The binder studied here covers a groove on the probable nicotinate-nucleotide adenylyltransferase of an unclassified Arcobacter, an enzyme of NAD synthesis. One side of the groove is a nonpolar ridge, Pro42 and Phe43, with the positive charges of Lys44 and Lys45 beside it. In the middle lie Ala109, Ser110, Leu113, Trp114 and Asp115. At the far end is a pocket lined by Phe6, Ile20, Ile103, Gly104 and Ile129.

The sequence shown may be only one domain of the enzyme.

Target: MNIAIFGGSFDPPHIGHEKIVQLILEKLDVDILFVVPTFLNPFKKSSLLSPVQRFNLVKTIFNDYQKVEVLDYEINQNSPVPTIKTVKYLSNLYDINKLYVIIGDDHLASLHLWDSFDELERLVEFVVINRYGSSTSYESIPLKIDISSSKLRENMDLVYIPDKIKNEVKKLWKIE

The binder is a 68-residue helical miniprotein.

Starting design: QMDIKEQVKKFFEENGLSDKDFEEFLKLLGDDHVDLIEVMDFLRKRGVKDKDIEKIMKLLRPYLFRIF

This is the structural model for those sequences.
Amino acid sequence: MNIAIFGGSFDPPHIGHEKIVQLILEKLDVDILFVVPTFLNPFKKSSLLSPVQRFNLVKTIFNDYQKVEVLDYEINQNSPVPTIKTVKYLSNLYDINKLYVIIGDDHLASLHLWDSFDELERLVEFVVINRYGSSTSYESIPLKIDISSSKLRENMDLVYIPDKIKNEVKKLWKIE
Amino acid sequence: QMDIKEQVKKFFEENGLSDKDFEEFLKLLGDDHVDLIEVMDFLRKRGVKDKDIEKIMKLLRPYLFRIF
């Protein structure tokens, strides 16, 4: 089967994440797209949502998407999860023909520094969501999105929060 | 006890880096779109030797791999 992995903090999830998922399902021949909330970076100063809260919000956004599964593997670990570990976890569960790893073009310059990059590059096909017009030999999908989870958290801004989860995010952020 | 921030602080002390440099480094690491090349360049510009940069990056890599 063909699968894709789309990882992120989703703190909070926003319409930009939803647009990326829709674009992946449109452009790639995948049987399952895994949306994978990550272990939060402990150096972040403005993390407002717990791992379970982020998982539940993402699951609510995508619960009616037939080809989307929200994976709790990474949030259930006691430490950060390098992409290679998630790839191997899924490879043991599924008979995989193609495994796509979705990345933003802002990570291209440092991609070779990822844990076990040489092995990872042999196991997966990177697909780049190209927001900034970067040059790359990887498959590239252009997308103009200027939405940042950190700015949404900082301003407690609900404008770019998907309607399905707006009330829950408002409640979790303790607005009104 | 094995707090990653404390390990970074100890690394800064061992390399003679200031508390101001440490606070700036934490700010860099906490960016949603942290660039590993920028992290290494921060240390190199402040005179940290390549072997010590490799050591701290090996420690930090698992915390800094984000896909979005």

Its Ile4, Lys5, Leu26, Leu29, Leu60 and Tyr63 sit against Phe43, Leu36 and Ile37 cover the middle, and Phe68 fills the pocket. Every structure and every effect on binding described here was computed with a structure prediction model, not measured in a laboratory.

Each variant is compared with the working design, the best one so far, which at first is the starting design.

## Variant 1: Leu36Phe + Leu60Arg

Leu36, on the third helix, touches the target's Ser110 and Leu113. Leu60, on the fourth, rests on Phe43. This variant is much less likely to bind, by the model, and the working design stays as it is. The model settles on no reliable placement, so there are no new contacts to read. One plausible factor is the charge that Arg60 brings to a nonpolar neighborhood.

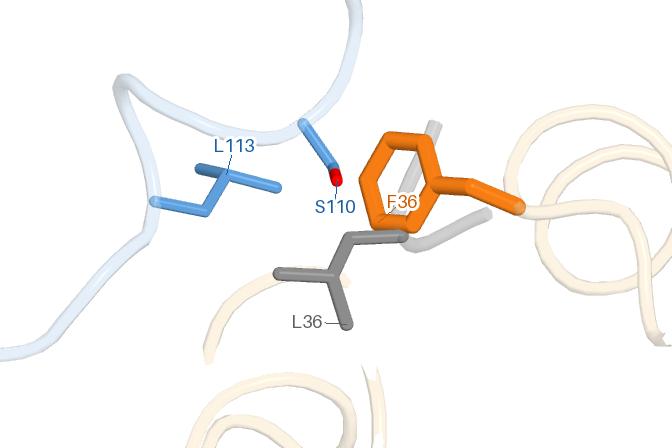
Leu36Phe beside the target's Ser110 and Leu113, with the old side chain in gray, the new one in orange and the target in blue. The close-ups each come from a single predicted structure, whose polar contacts are dashed; the text follows the consensus of the predictions, so the two can differ.

## Variant 2: Leu26Ser + Phe65Glu

Leu26 lies against Phe43, while Phe65, in the C-terminal tail, covers Leu113, Trp114 and Asp115. The pair is predicted to be advantageous, and becomes the working design. Ser26 still touches Phe43. The Glu65 side chain hydrogen-bonds to Thr83 and to the backbones of Thr83 and Asp115, and keeps touching Trp114. A polar residue probably suits this edge because it can form those bonds, though the two mutations were not separated.

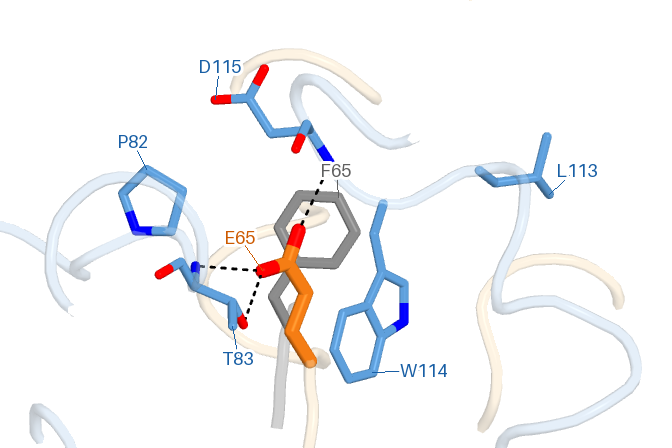
Phe65Glu near the target's Pro82, Thr83, Leu113, Trp114 and Asp115.

## Variant 3: Leu36Met + Tyr63Asp + Ile67Val

Leu36 again touches Ser110 and Leu113. Tyr63, near the end of the fourth helix, covers Phe39, Pro42 and Pro80, and the backbone of Ile67 hydrogen-bonds to His107. The triple change is less likely to bind, by the model, and is dropped. Met36 shifts toward Leu113 and Trp114, Asp63 hydrogen-bonds to Asn41 but leaves Phe39 and Pro42, and Val67 is only loosely in contact. Asp32 also loses hydrogen bonds at Ser148 and Ser150. A charged Asp is likely a poor match for the nonpolar surface under Tyr63.

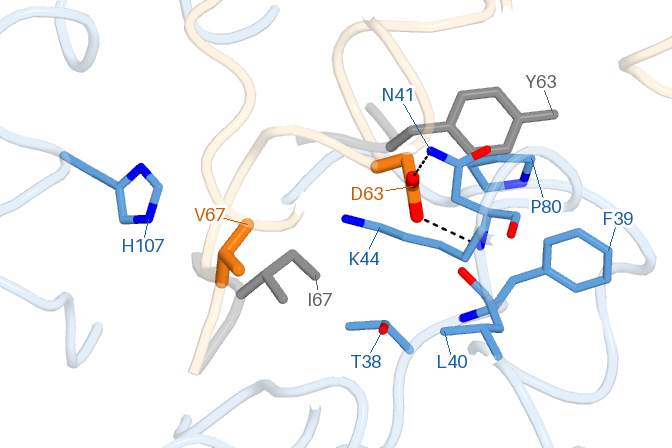
Tyr63Asp and Ile67Val, with the target's Phe39, Asn41, Pro80 and His107 among the residues drawn.

## Variant 4: Arg61Lys + Tyr63Asp

Arg61 hydrogen-bonds through its side chain to the backbone of Leu113 and lies against Asp115. Tyr63 has the same neighbors as before. Together the mutations are predicted to be damaging, so the working design is unchanged. Lys61 keeps the hydrogen bond but moves off Asp115, and Asp63 retains only Pro80. The charge at position 63 may again be the problem, but Lys61 could share the blame.

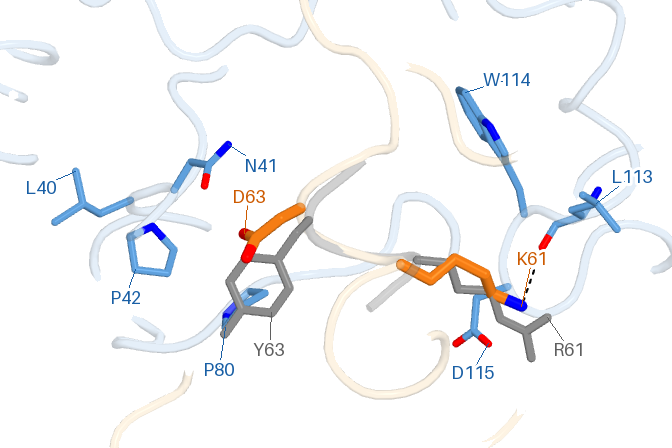
Arg61Lys and Tyr63Asp, with the target's Pro42, Pro80, Leu113 and Asp115 among the residues drawn.

## Variant 5: Ile37Val + Glu65Pro + Phe68Trp

Ile37 touches Ala109 and Ser110, Glu65 makes its hydrogen bonds to Thr83 and Asp115, and Phe68 occupies the pocket. By the model, this variant is less likely to bind, and it goes no further. Its pose is too uncertain to interpret. What chemistry does guarantee is that a proline side chain cannot replace Glu65's hydrogen bonds, which may contribute to the loss.

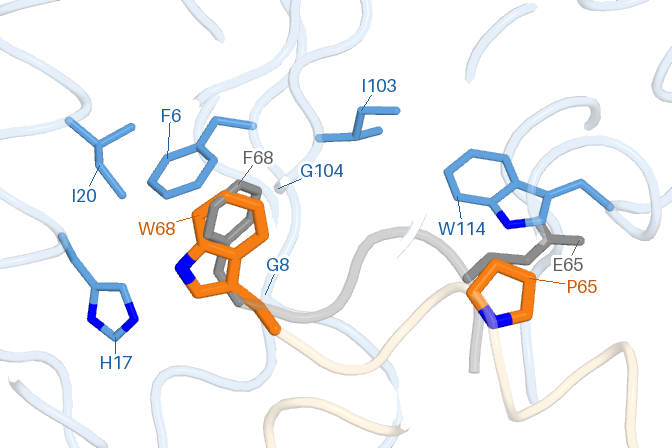
Glu65Pro and Phe68Trp, with the target's Phe6, Ile20, Ile103 and Trp114 among the residues drawn.

## Variant 6: Lys27Asp + Leu36His + Tyr63Ile

Lys27, on the second helix, has no steady partner on the target. Leu36 touches Ser110 and Leu113, and Tyr63 covers Phe39, Pro42 and Pro80. This combination is more likely to bind, by the model, and is carried forward. Asp27 forms a salt bridge with the target's Lys45, His36 keeps both of its predecessor's contacts, and Ile63 settles among Asn41, Phe43 and Pro80. The new pairing of opposite charges is a reasonable explanation, but no single mutation can claim the gain.

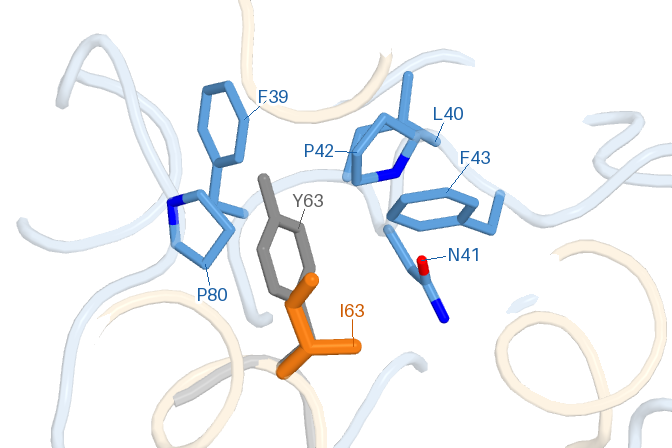
Tyr63Ile, with the target's Phe39, Pro42, Phe43 and Pro80 among the residues drawn.

## Variant 7: Arg61Tyr + Ile63Gln

Arg61 holds the backbone of Leu113 and touches Asp115, while Ile63 nestles among Asn41, Phe43 and Pro80. The double change is predicted to be strongly damaging, and the working design stands. Tyr61 still touches Asp115 but loses the hydrogen bond to Leu113. Gln63 gains one to Asn41 and gives up Phe43. Swapping a nonpolar side chain for a polar one beside Phe43 probably costs something, though these modest shifts hardly explain so large a drop.

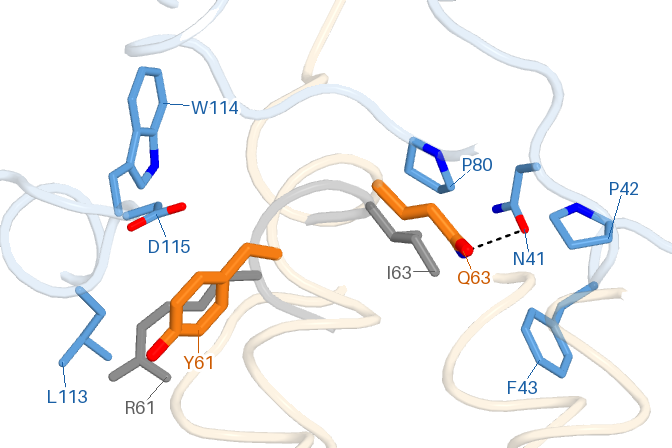
Arg61Tyr and Ile63Gln, with the target's Asn41, Phe43, Leu113 and Asp115 among the residues drawn.

## Variant 8: Ser26Phe + Leu29Tyr

Ser26 touches Phe43. Leu29 does too, and its backbone hydrogen-bonds to Asn41. With both residues made aromatic, the design is less likely to bind, by the model, and is set aside. Yet Phe26 adds contact with Lys45, and Tyr29 keeps the backbone bond while also touching Asn41. Only Ile63's contact with Phe43 disappears. The contacts don't account for the result.

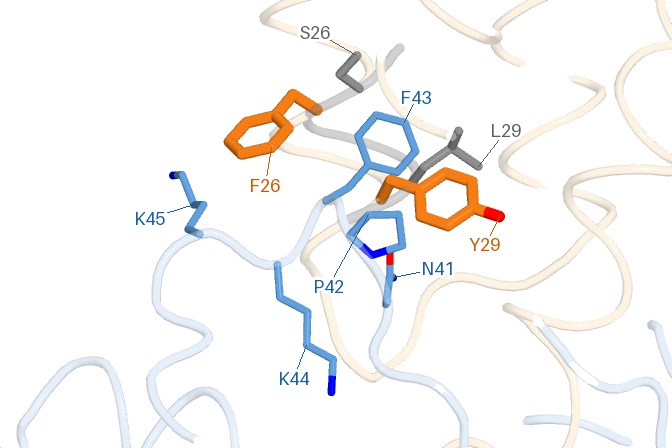
Ser26Phe and Leu29Tyr, with the target's Asn41, Phe43 and Lys45 among the residues drawn.

## Variant 9: Ile63Gly + Phe68Ile

Ile63 sits among Asn41, Phe43 and Pro80, and Phe68 lies in the pocket against Phe6, Ile20, Ile103, Gly104 and Ile129. The pair is predicted to be tolerated, with essentially no change, so the working design is kept. Gly63 has almost no contact left. Ile68 keeps Phe6, Ile103 and Gly104, and its backbone hydrogen-bonds to His17. Another nonpolar side chain in the pocket may be enough to hold the tail there.

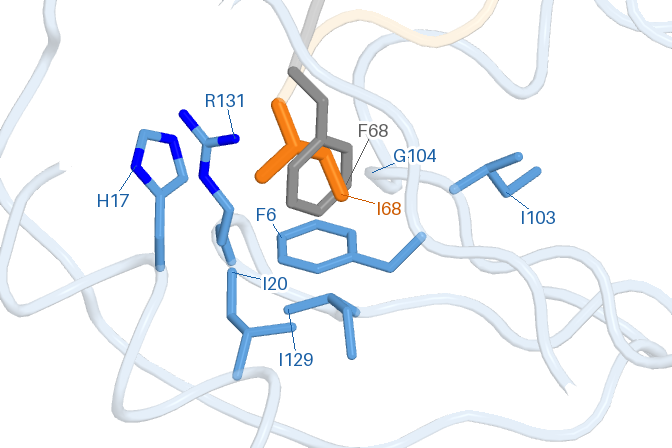
Phe68Ile, with the target's Phe6, His17, Ile20 and Ile103 among the residues drawn.

## Variant 10: Arg61Lys + Ile63Ala + Glu65Arg

Arg61 and Ile63 have the contacts just described, and Glu65 hydrogen-bonds around Thr83 and Asp115. The triple change is much less likely to bind, by the model, and is not kept. No dependable pose emerges, so the loss cannot be traced to any one of the three.

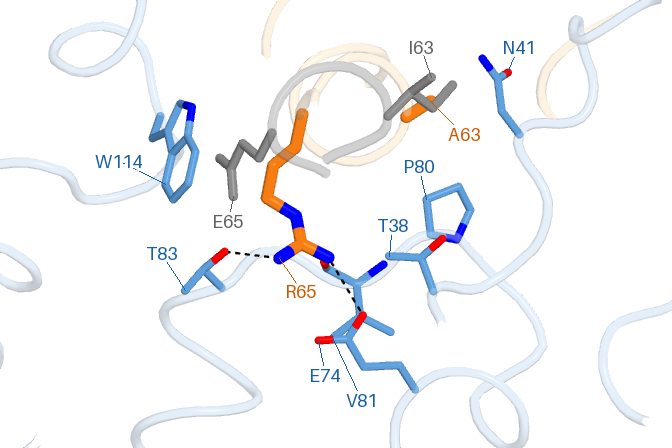
Ile63Ala and Glu65Arg, with the target's Asn41, Pro80, Thr83 and Trp114 among the residues drawn.

## Variant 11: Leu29Phe + Glu65His

Leu29 touches Phe43 and bonds to Asn41 through its backbone, and Glu65 anchors the tail at Thr83 and Asp115. This pair is predicted to be severely damaging, and the working design carries on. Once more the placement is unreliable, and the cause stays open.

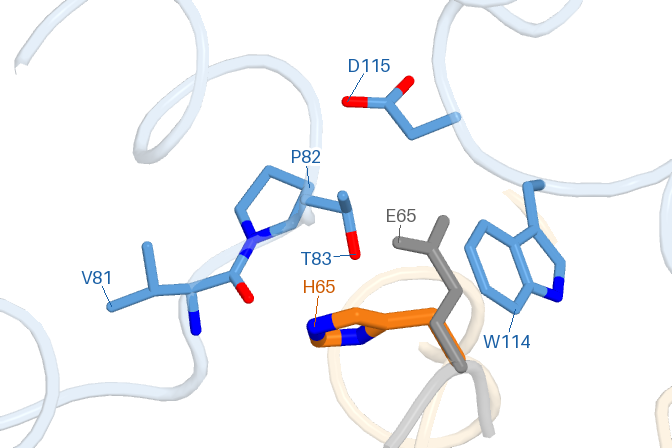
Glu65His near the target's Thr83, Trp114 and Asp115.

## Variant 12: Ile4Met + Ile67Pro

Ile4, on the first helix, covers Pro42, Phe43 and Pro80. Ile67, in the tail, only grazes Asp106 and His107. The mutations are predicted to be advantageous together, and they enter the working design. Met4 keeps all three contacts, and Pro67 now rests on Gly7 and Ile103. A nonpolar proline plausibly suits Ile103, but the gain belongs to the pair.

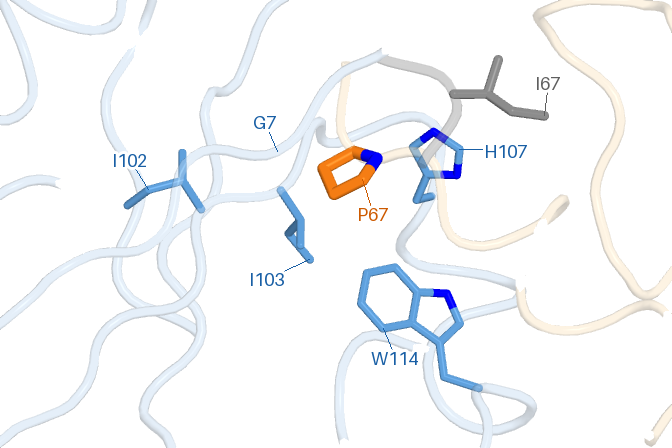
Ile67Pro near the target's Gly7, Ile103 and His107, with the old binder laid onto the new pose.

## Variant 13: Phe22Tyr + Ile37Leu + Arg61Ser

Phe22 has no steady contact with the target, Ile37 touches Ala109, and Arg61 bonds to the backbone of Leu113 beside Asp115. The variant is more likely to bind, by the model, and becomes the new working design. Tyr22 comes just within reach of Phe43, and Leu37 adds Leu113. The Ser61 side chain hydrogen-bonds to the backbone of Asp115, while the binder's Lys58 forms a salt bridge with that residue. The smaller Ser61 may leave room for this charge pair.

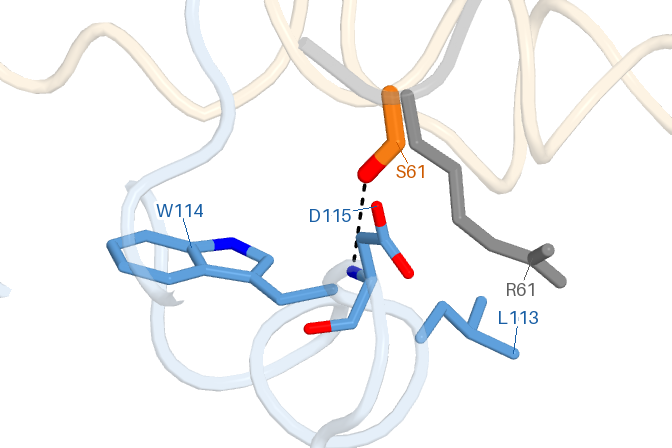
Arg61Ser near the target's Leu113, Trp114 and Asp115.

## Variant 14: Lys5Glu + Leu28Ile + Phe68Ser

The Lys5 side chain hydrogen-bonds to the backbone of Pro42 and also touches Phe43. Leu28 makes no steady contact, and Phe68 fills the pocket. The trio is predicted to be tolerated, neither helping nor hurting clearly, and the working design remains. Glu5 keeps its contacts but not the hydrogen bond, and Ser68 leaves the pocket for loose contact around Ser9 and Ser149. A new salt bridge between Arg66 and the target's Glu74 may offset part of the loss.

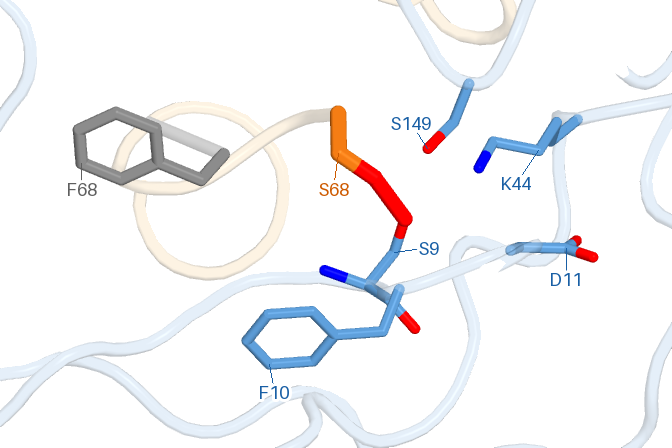
Phe68Ser near the target's Ser9, Lys44 and Ser149, with the old binder laid onto the new pose.

## Variant 15: Leu29Lys + Gly30Leu + Lys58Met

Leu29 touches Phe43 and bonds to Asn41, Gly30 lies close to the same area, and Lys58 pairs with Asp115. The combination is much less likely to bind, by the model, and is discarded. Lys29 forms a salt bridge with Glu154, and Leu30 takes over the contacts with Asn41 and Phe43. Met58, being uncharged, cannot pair with Asp115, which is one likely cost among the three changes.

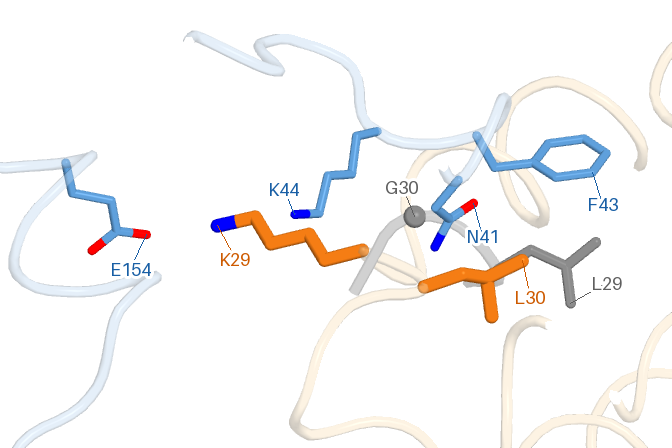
Leu29Lys and Gly30Leu near the target's Asn41, Phe43 and Glu154.

## Variant 16: Leu28Ile + Phe68Ser

This repeats two mutations from Variant 14 but leaves Lys5 in place. Leu28 still faces no steady partner, and Phe68 still fills the pocket. The change is predicted to be tolerated, with no clear difference, and is not carried forward. The backbone of Ser68 hydrogen-bonds to Ser9 and Arg153, and Arg66 again pairs with Glu74. Since both versions come out level, Lys5Glu seems to matter little in this setting.

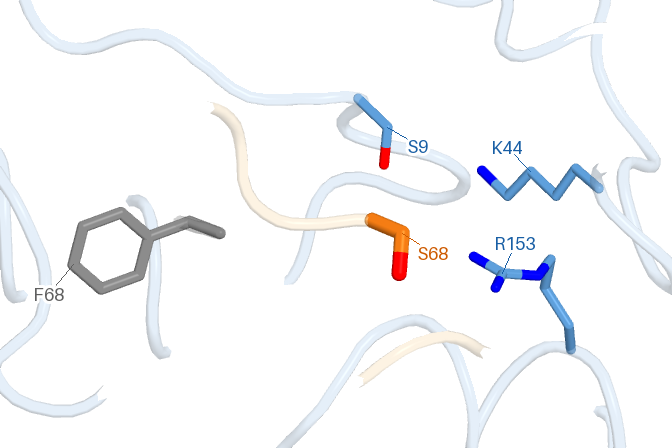
Phe68Ser near the target's Ser9, Lys44 and Arg153, with the old binder laid onto the new pose.

## Variant 17: Tyr22His + Asp27Tyr + Leu64Phe

Tyr22 is just within reach of Phe43, Asp27 forms the salt bridge with Lys45, and Leu64 lies near His107. Together these mutations are predicted to be damaging, and the working design is retained. His22 loses its contact, Phe64 adds only a slight one with Trp114, and Tyr27 stays on Lys45 without the salt bridge. Losing that charge pair is a likely contributor.

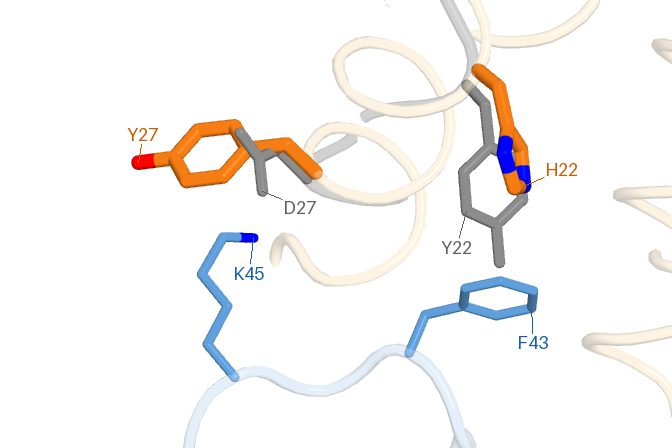
Tyr22His and Asp27Tyr near the target's Phe43 and Lys45.

## What this target wants from a binder

The best design overall is the one that emerged from Variant 13. It is predicted to be far more likely to bind than the starting design, with a confidently modelled interface.

Final design: QMDMKEQVKKFFEENGLSDKDYEEFSDLLGDDHVDHLEVMDFLRKRGVKDKDIEKIMKLLSPILERPF

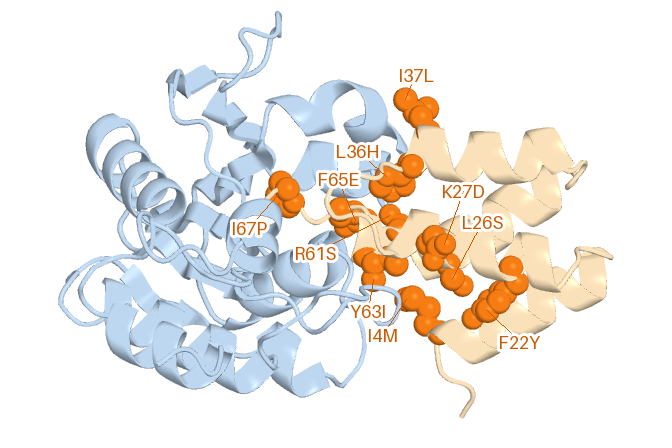
The whole final complex, with the target in pale blue, the binder in pale orange, and the side chains that differ from the start as orange spheres.

The predictions favor a nonpolar cover over Pro42, Phe43 and Pro80. Met4 and Leu29 provide it, and every replacement of Leu29 came in a losing combination. Ile63 fits here as well. Asp or Gln at that position appeared only in weaker designs, yet Gly was tolerated, so contact there is useful rather than essential.

Around this ridge, charge should oppose charge: Asp27 faces Lys45, Asp32 faces Lys44 and Arg153, and Lys58 faces Asp115. In the middle, His36 and Leu37 suit Ser110, Ala109 and Leu113. Small, polar Ser61 works beside Asp115, where Lys and Tyr came with losses.

In the tail, Glu65 looks valuable for its hydrogen bonds to Thr83 and Asp115, and Pro, Arg and His there all came in losing combinations. Pro67 sits well against Ile103. Phe68 fills the pocket, but Ile and Ser are tolerated in its place, so the pocket is less demanding than it looks.

The things to avoid are charge on the nonpolar ridge and the loss of an existing salt bridge. Most mutations were tested in groups, so these remain leads to test one at a time.